A binder for this site on a eukaryotic peptidyl-tRNA hydrolase faces a mixed chemical problem. Small nonpolar patches lie among lysines, an arginine, acidic groups and exposed loop backbone, so two helices must cover the greasy spots while giving polar groups suitable partners. All structures and binding outcomes here are computed, and none comes from a measurement.

The target's sequence is: MTDSTEASAVGDYLLQYIVVRKDLMKDKKVWNQGAIIAQACHASTAAIFETINDADTAKYLSDIDNMTKCILKADDEATLQQLSQELTTAKIAHKLWIEQPENIPTALATAPAYKSRVGAFFKNLKLLR

The starting binder's sequence is: QEDEEEEREERMAELEAELQELQQEFAALEARYEAAAADEGVDDEELQQYRSRMRHLLREMDVVQDMLAAAR

Predicted starting complex, target first:
């Protein structure tokens, strides 16, 4: 009996949270759509590679057709840096991508992890749609 | 305190609207899946692509639902 109207539609699952900077998207001459997507790809690939020997990453990659990613946006650089700091303190593996030559953080990606473990860190962000 | 309550209410309204949009997308995809499943010419691989897309939407809704719970 589901007296609660919020019965879960899905259980726990492995995913990557990926965050791009909303403020960069305003400068399309430098940060066009392809450039922003490349930043997310950099962060995602690095987060996976740096944890390639972890059990969660191995399990995530064992189901190549279902590599779930949740793409979010953050308002600015400071938001990404604070998020990275919080994840580091909580020992949550992730990559804060620093783009060269500008030497600025542009995107963040968690390593593959269960939503139940890492989701709370992203509760104040928004989906990129 | 009043400013914080207004911001929370705005965030909740945005998340509720986003959830409703995702629900509408899911319903439309489900209808297309049902039509494809009834079509003799559609193979299992194509049906699996529908299921994969539906699963992705469910997981996005799951994330938005968590954001709503946190905002409350």
């Amino acid at each position: 009996m589901t007296d609660s109207t919020e019965a879960s539609a899905v259980g726990d699952y492995l995913l990557q949270y990926i965050v791009v900077r909303k403020d960069l998207m305003k400068d399309k001459k430098v940060w066009n759509q392809g450039a922003i997507i490349a930043q997310a790809c950099h962060a995602s690939t690095a987060a996976i590679f740096e944890t390639i020997n972890d059990a969660d990453t191995a399990k995530y990659l064992s189901d190549i057709d279902n590599m779930t990613k949740c793409i979010l946006k953050a308002d600015d650089e400071a938001t990404l840096q604070q998020l990275s700091q919080e994840l580091t303190t909580a020992k949550i593996a992730h990559k804060l991508w620093i783009e060269q030559p500008e030497n600025i953080p542009t995107a963040l990606a968690t390593a593959p992890a269960y939503k139940s473990r890492v989701g709370a860190f992203f509760k104040n962000l928004k989906l990129l749609r | 305190q009043e400013d914080e309550e207004e911001e929370r209410e705005e965030r909740m309204a945005e998340l509720e609207a986003e959830l409703q949009e995702l629900q509408q997308e899911f319903a439309a995809l489900e209808a297309r899946y049902e039509a494809a499943a009834a079509d003799e010419g559609v193979d299992d691989e194509e049906l699996q692509q529908y299921r994969s897309r539906m699963r992705h939407l469910l997981r996005e809704m799951d994330v938005v639902q968590d954001m709503l719970a946190a905002a409350r």

Each variant is compared with the reference, the best design so far, which at first is the starting binder.

Is the variant with E30K, V63I and A70S predicted to bind more tightly than the reference? Yes, more tightly. Binder residue 30 had no lasting contact, but as lysine it forms a salt bridge with the target's Glu6. Ile63 stays against the target's Cys70 and Lys115, and Ser70 against its Lys123. Elsewhere, the binder's Glu18 gains a salt bridge to the target's Arg129. The new charge pairs may help, though no edit can be credited alone. All three carry forward.

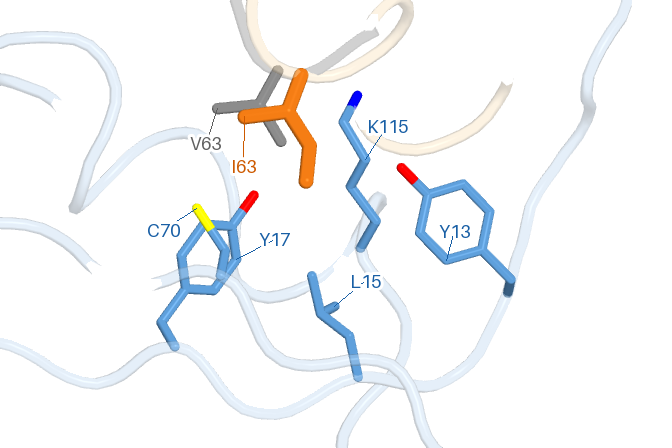
V63I near the target's Cys70 and Lys115, with the old side chain gray, the new one orange and target residues blue. These views use one predicted model apiece and draw its polar contacts as dashes; the text follows the consensus of the predictions, so the two can differ.

After R59H, does predicted binding go down? No, it stays about level. Like the binder's arginine, histidine lies against the target's Tyr13 and Thr68 and hydrogen-bonds to Thr68, although a backbone hydrogen bond to Tyr13 disappears. A smaller polar group seems able to do the job. The reference stands.

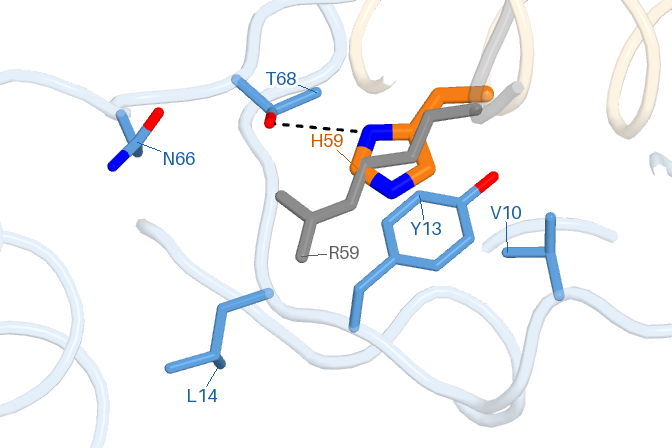
R59H beside the target's Tyr13 and Thr68.

Would E18K, Q23Y and M67R together be a predicted improvement? No, a large step backward. The model cannot place this binder reliably. In the reference, Glu18 pairs with the target's Arg129, Gln23 touches its Asp3, and Met67 rests on its Leu72 and Lys123. Two edits bring positive charge toward positive target residues, so repulsion is a plausible cause. None is kept.

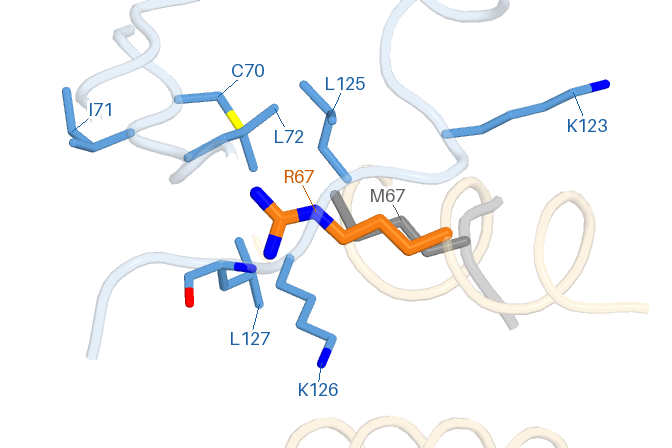
M67R, laid onto the earlier pose, near the target's Leu72 and Lys123.

Is the binder improved by E18I? It appears so in the prediction. Isoleucine gives up the salt bridge to the target's Arg129 but still nestles against Leu127 and Arg129. Its compact, branched shape probably suits the leucine and the carbon stretch of the arginine well enough to repay the lost charge pair. This becomes the reference.

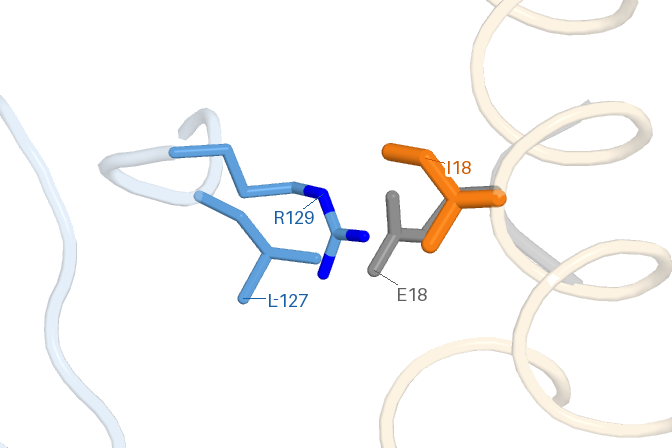
E18I against the target's Leu127 and Arg129.

What are R11W, L29V and H56F likely to do to binding? The prediction is that they diminish it. The binder's Arg11 donates hydrogen bonds to the backbone of the target's Lys123 and Leu125. Tryptophan loses these and leans on Lys126 and Leu127, while the binder's Ile18 loses its contact with Leu127. Neither Val29 nor Phe56 holds on to the target. The lost hydrogen bonds are the likeliest cost, and the variant is dropped.

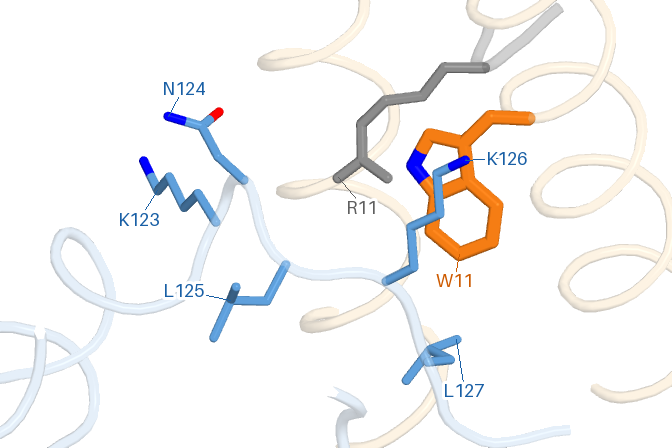
R11W beside the target's loop from Lys123 to Leu127.

Is R55T bad news for binding? No, the predicted effect is about neutral. The binder's Arg55 hydrogen-bonds to the target's Asn66, which the shorter threonine only grazes. That bond appears to be worth little, perhaps because water can replace it. The reference is unchanged.

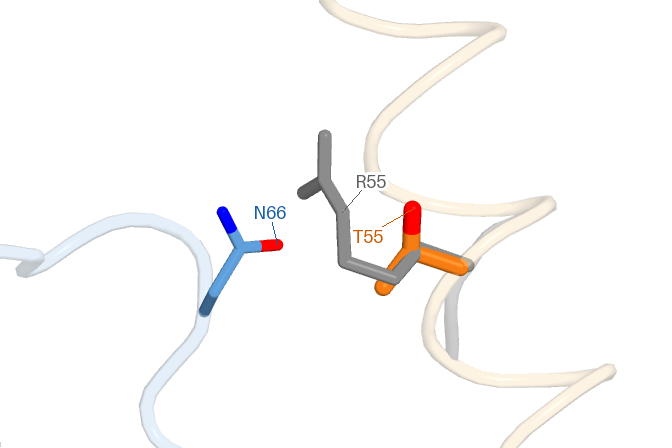
R55T near the target's Asn66.

Is the variant with E21D, L58V and R59N expected to bind more tightly? No, far less tightly. All three binder side chains shorten. Asp21 loses glutamate's salt bridge to the target's Arg129, and Val58 scarcely reaches its Val10. Asn59 keeps the hydrogen bonds to the target's Tyr13 and Thr68 but no longer sits snugly on Thr68. Lost reach may explain the drop, and the edits are discarded.

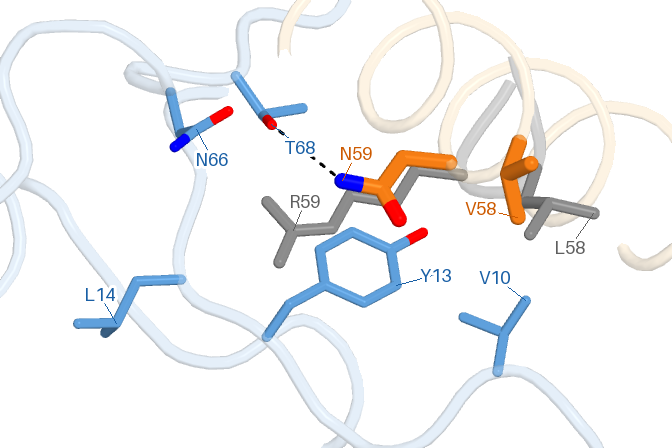
R59N and L58V near the target's Val10, Tyr13 and Thr68.

With S52T, R59M and S70L, does predicted binding fall? Yes, it falls. Each edit costs a hydrogen bond to the target: binder residue 52 to Asn66, 59 to Thr68, and 70 to Asn124. Met59 and Leu70 still lie against their neighbors, but packing apparently cannot make up for the polar losses. The reference stays.

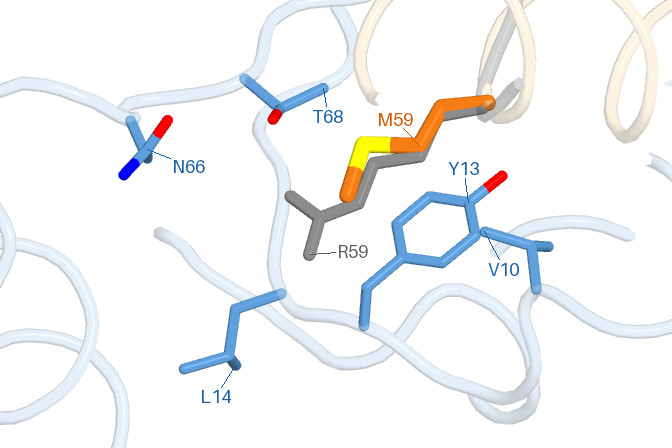
R59M beside the target's Tyr13 and Thr68.

Is I63V predicted to improve on the reference? No, it is a step backward. The binder's Ile63 rests on the target's Cys70, whereas valine, one carbon smaller, loses that contact and touches Lys115. This isolated edit suggests that isoleucine fills the space better, and that it contributed to the first variant's gain. Ile63 remains.

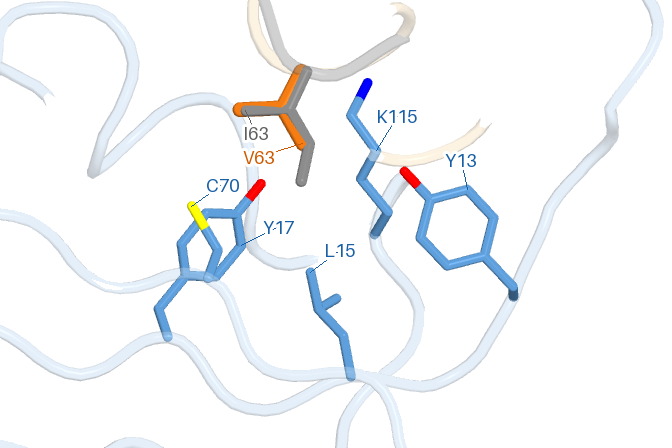
I63V near the target's Cys70 and Lys115.

Do R11W, L29V and S70D improve the binder? It appears not; modelled binding worsens. Trp11 again forfeits the hydrogen bonds to the target's backbone, this time touching only Lys126. Asp70 loses serine's bond to the target's Asn124, the binder's Met67 slips off Lys123, and Val29 stays out of contact. Weaker hold on this target loop is the likely reason, and nothing is kept.

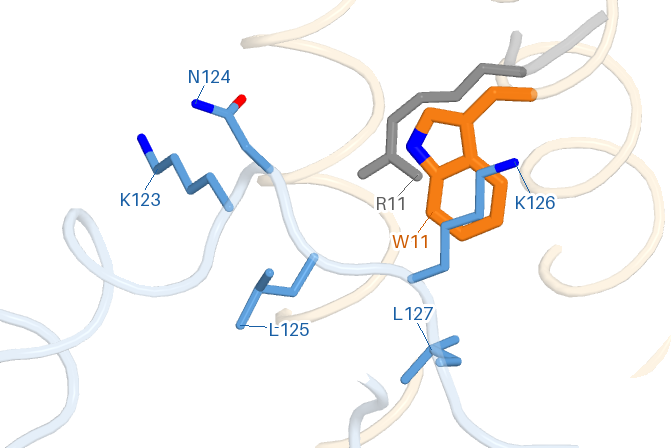
R11W near the target's Lys123, Leu125 and Lys126.

What should E45R, R59H and E60M do to binding? They are predicted to enhance it. His59 preserves arginine's contacts with the target's Tyr13 and Thr68. Met60 brushes the target's Lys69 and Cys70, where glutamate had no lasting contact, and Arg45 finds no regular partner. Elsewhere, the binder's Arg55 pairs with the target's Asp63, and the binder's Asp62 settles against Tyr13. R59H was neutral earlier, so the other edits may matter more, but the contacts do not settle it. All three carry forward.

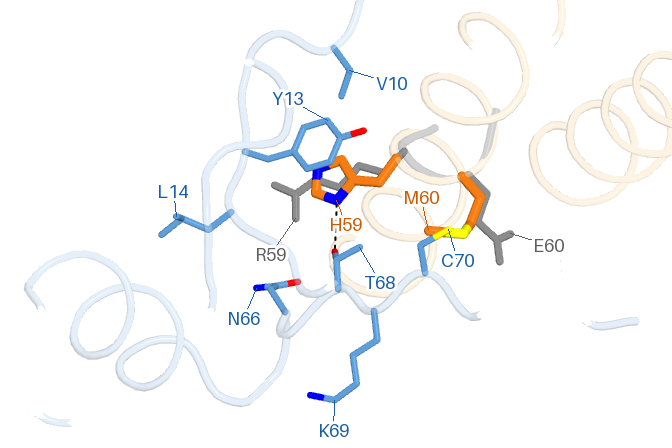
R59H and E60M near the target's Tyr13, Thr68, Lys69 and Cys70.

Does L58V spell trouble for binding? No, the prediction hardly moves. Valine touches the target's Val10, as leucine does, so either nonpolar side chain seems adequate here. This shifts suspicion for the earlier large drop toward E21D and R59N. The reference keeps Leu58.

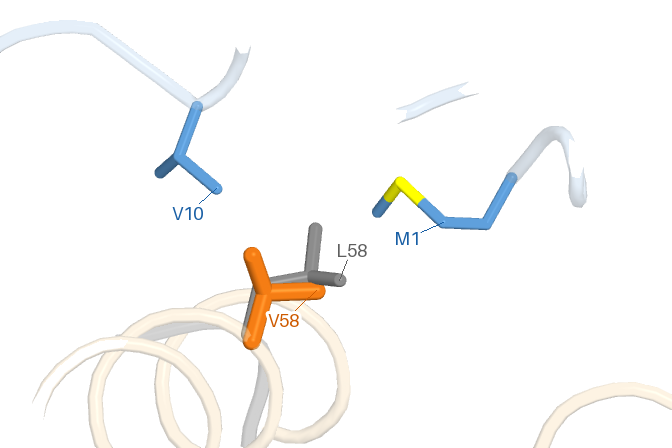
L58V against the target's Val10.

Is the variant with L29V, R55T and H56F computed to bind more tightly? Yes, more tightly. Thr55 surrenders the salt bridge to the target's Asp63, Phe56 skims its Thr68 and Lys69 much as histidine did, and Val29 remains off the interface. The contacts do not explain this gain. Still, L29V and H56F are evidently tolerable here, which points toward R11W as the earlier liability. This is the new reference.

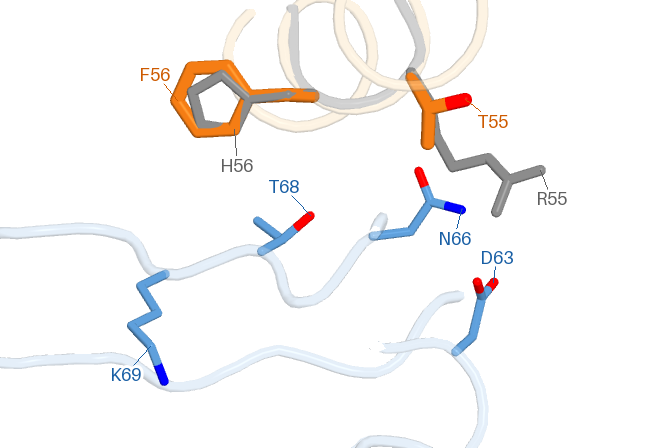
R55T and H56F near the target's Asp63, Asn66, Thr68 and Lys69.

After E21D, Q23Y and I63V, does expected binding go down? Yes, sharply, and no dependable pose emerges. In the reference, Glu21 pairs with the target's Arg129 and Ile63 covers its Cys70, while Gln23 has no stable contact. I63V already hurt alone, and shortening residue 21 may compound that. The variant is set aside.

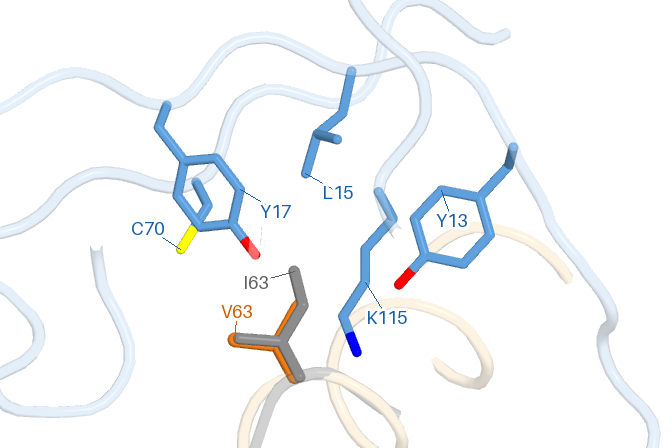
I63V, laid onto the earlier pose, near the target's Cys70 and Lys115.

Would F26L, M61Q and D62R count as a predicted improvement? No, a major step backward, with the binder's placement uncertain. In the reference, Phe26 lies on the target's Glu6 and Met61 grazes its Ala7. Asp62 does more, touching the target's Val10, hydrogen-bonding to Tyr13 and pairing with Lys115. Reversing that charge is the most plausible cause, though it is not tested alone. The reference holds.

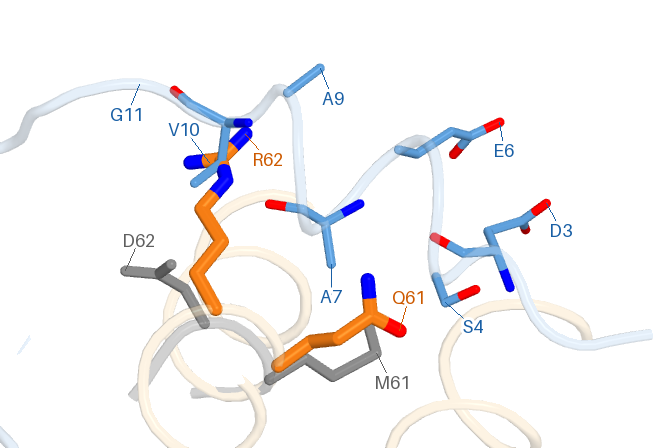
D62R and M61Q, laid onto the earlier pose, near the target's Glu6, Ala7 and Val10.

Is the binder improved by S52N, H59R and M67Y? It appears not; predicted binding worsens greatly, leaving no trustworthy pose. The edits replace Ser52, which bonds to the target's Asn66, His59 on its Tyr13 and Thr68, and Met67 on its Lys123. Arginine served at 59 before, so suspicion falls more on the other two, perhaps on a rigid tyrosine crowding methionine's place. None carries forward.

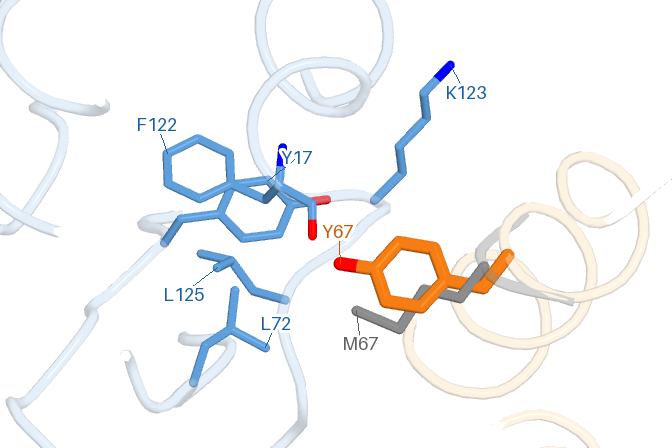
M67Y, laid onto the earlier pose, near the target's Leu72, Phe122 and Lys123.

What are E21L, A27G and D66Y likely to do? They are expected to diminish binding greatly, and the model finds no convincing arrangement. The binder loses the acids that paired with the target's Arg129 and Lys115. Ala27 makes no regular contact, but glycine may loosen its helix. Any of these could contribute, and all are dropped.

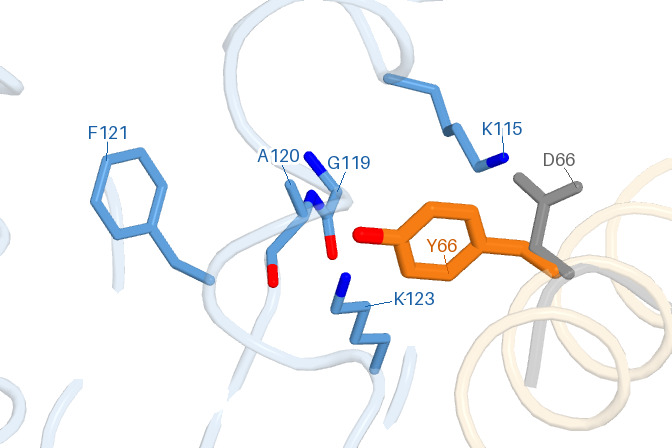
D66Y, laid onto the earlier pose, near the target's Lys115 and Lys123.

Are I18L, F56L and H59R bad news for binding? Yes, predicted binding suffers badly. Leu18 only skims the target's Leu127 and Arg129, Leu56 just reaches its Thr68, and the binder's Met60 loses contact with Cys70. Arg59 keeps histidine's contacts and adds a hydrogen bond to the backbone of the target's Asn66. Looser nonpolar packing probably outweighs that bond, suggesting that shape matters at 18 as well as greasiness. The reference is retained.

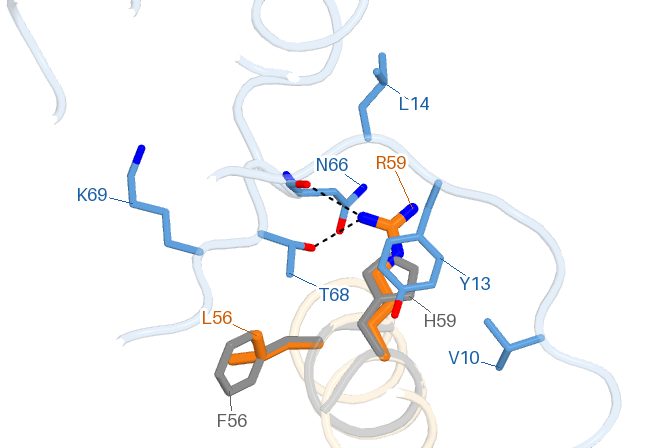
H59R and F56L near the target's Tyr13, Asn66, Thr68 and Lys69.

The best design overall carries E18I, L29V, E30K, E45R, R55T, H56F, R59H, E60M, V63I and A70S. It is predicted to bind far better than the start, with a confidently modelled interface.

Its sequence is: QEDEEEEREERMAELEAILQELQQEFAAVKARYEAAAADEGVDDRELQQYRSRMTFLLHMMDIVQDMLASAR

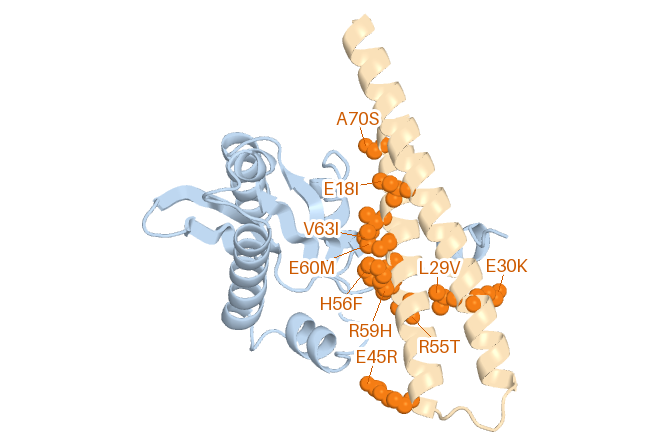
The final complex, with the target pale blue, the binder pale orange and side chains that differ from the start as orange spheres.

The predictions favor closely fitted nonpolar contacts surrounded by polar partners. The clearest evidence, from single edits, is for isoleucine at binder position 18, against the target's Leu127 and Arg129, and at 63, against its Cys70. Position 59 accepts histidine or arginine, each able to rest on the target's Tyr13 and Thr68 while hydrogen-bonding to Thr68. Positions 55 and 58 tolerate smaller side chains.

Combined edits lend less certain support to the rest. They favor Arg11 for the target's loop backbone, Glu21 for its Arg129, Asp62 and Asp66 for its Lys115, and Lys30 for its Glu6. They also favor flexible Met67 against the target's Lys123, and serines at 52 and 70 for its Asn66 and Asn124. The predictions argue against tryptophan at 11, shortening 21 or 63, replacing the interface acids at 21, 62 and 66, and setting positive charge at 18, 62 or 67, beside the target's own.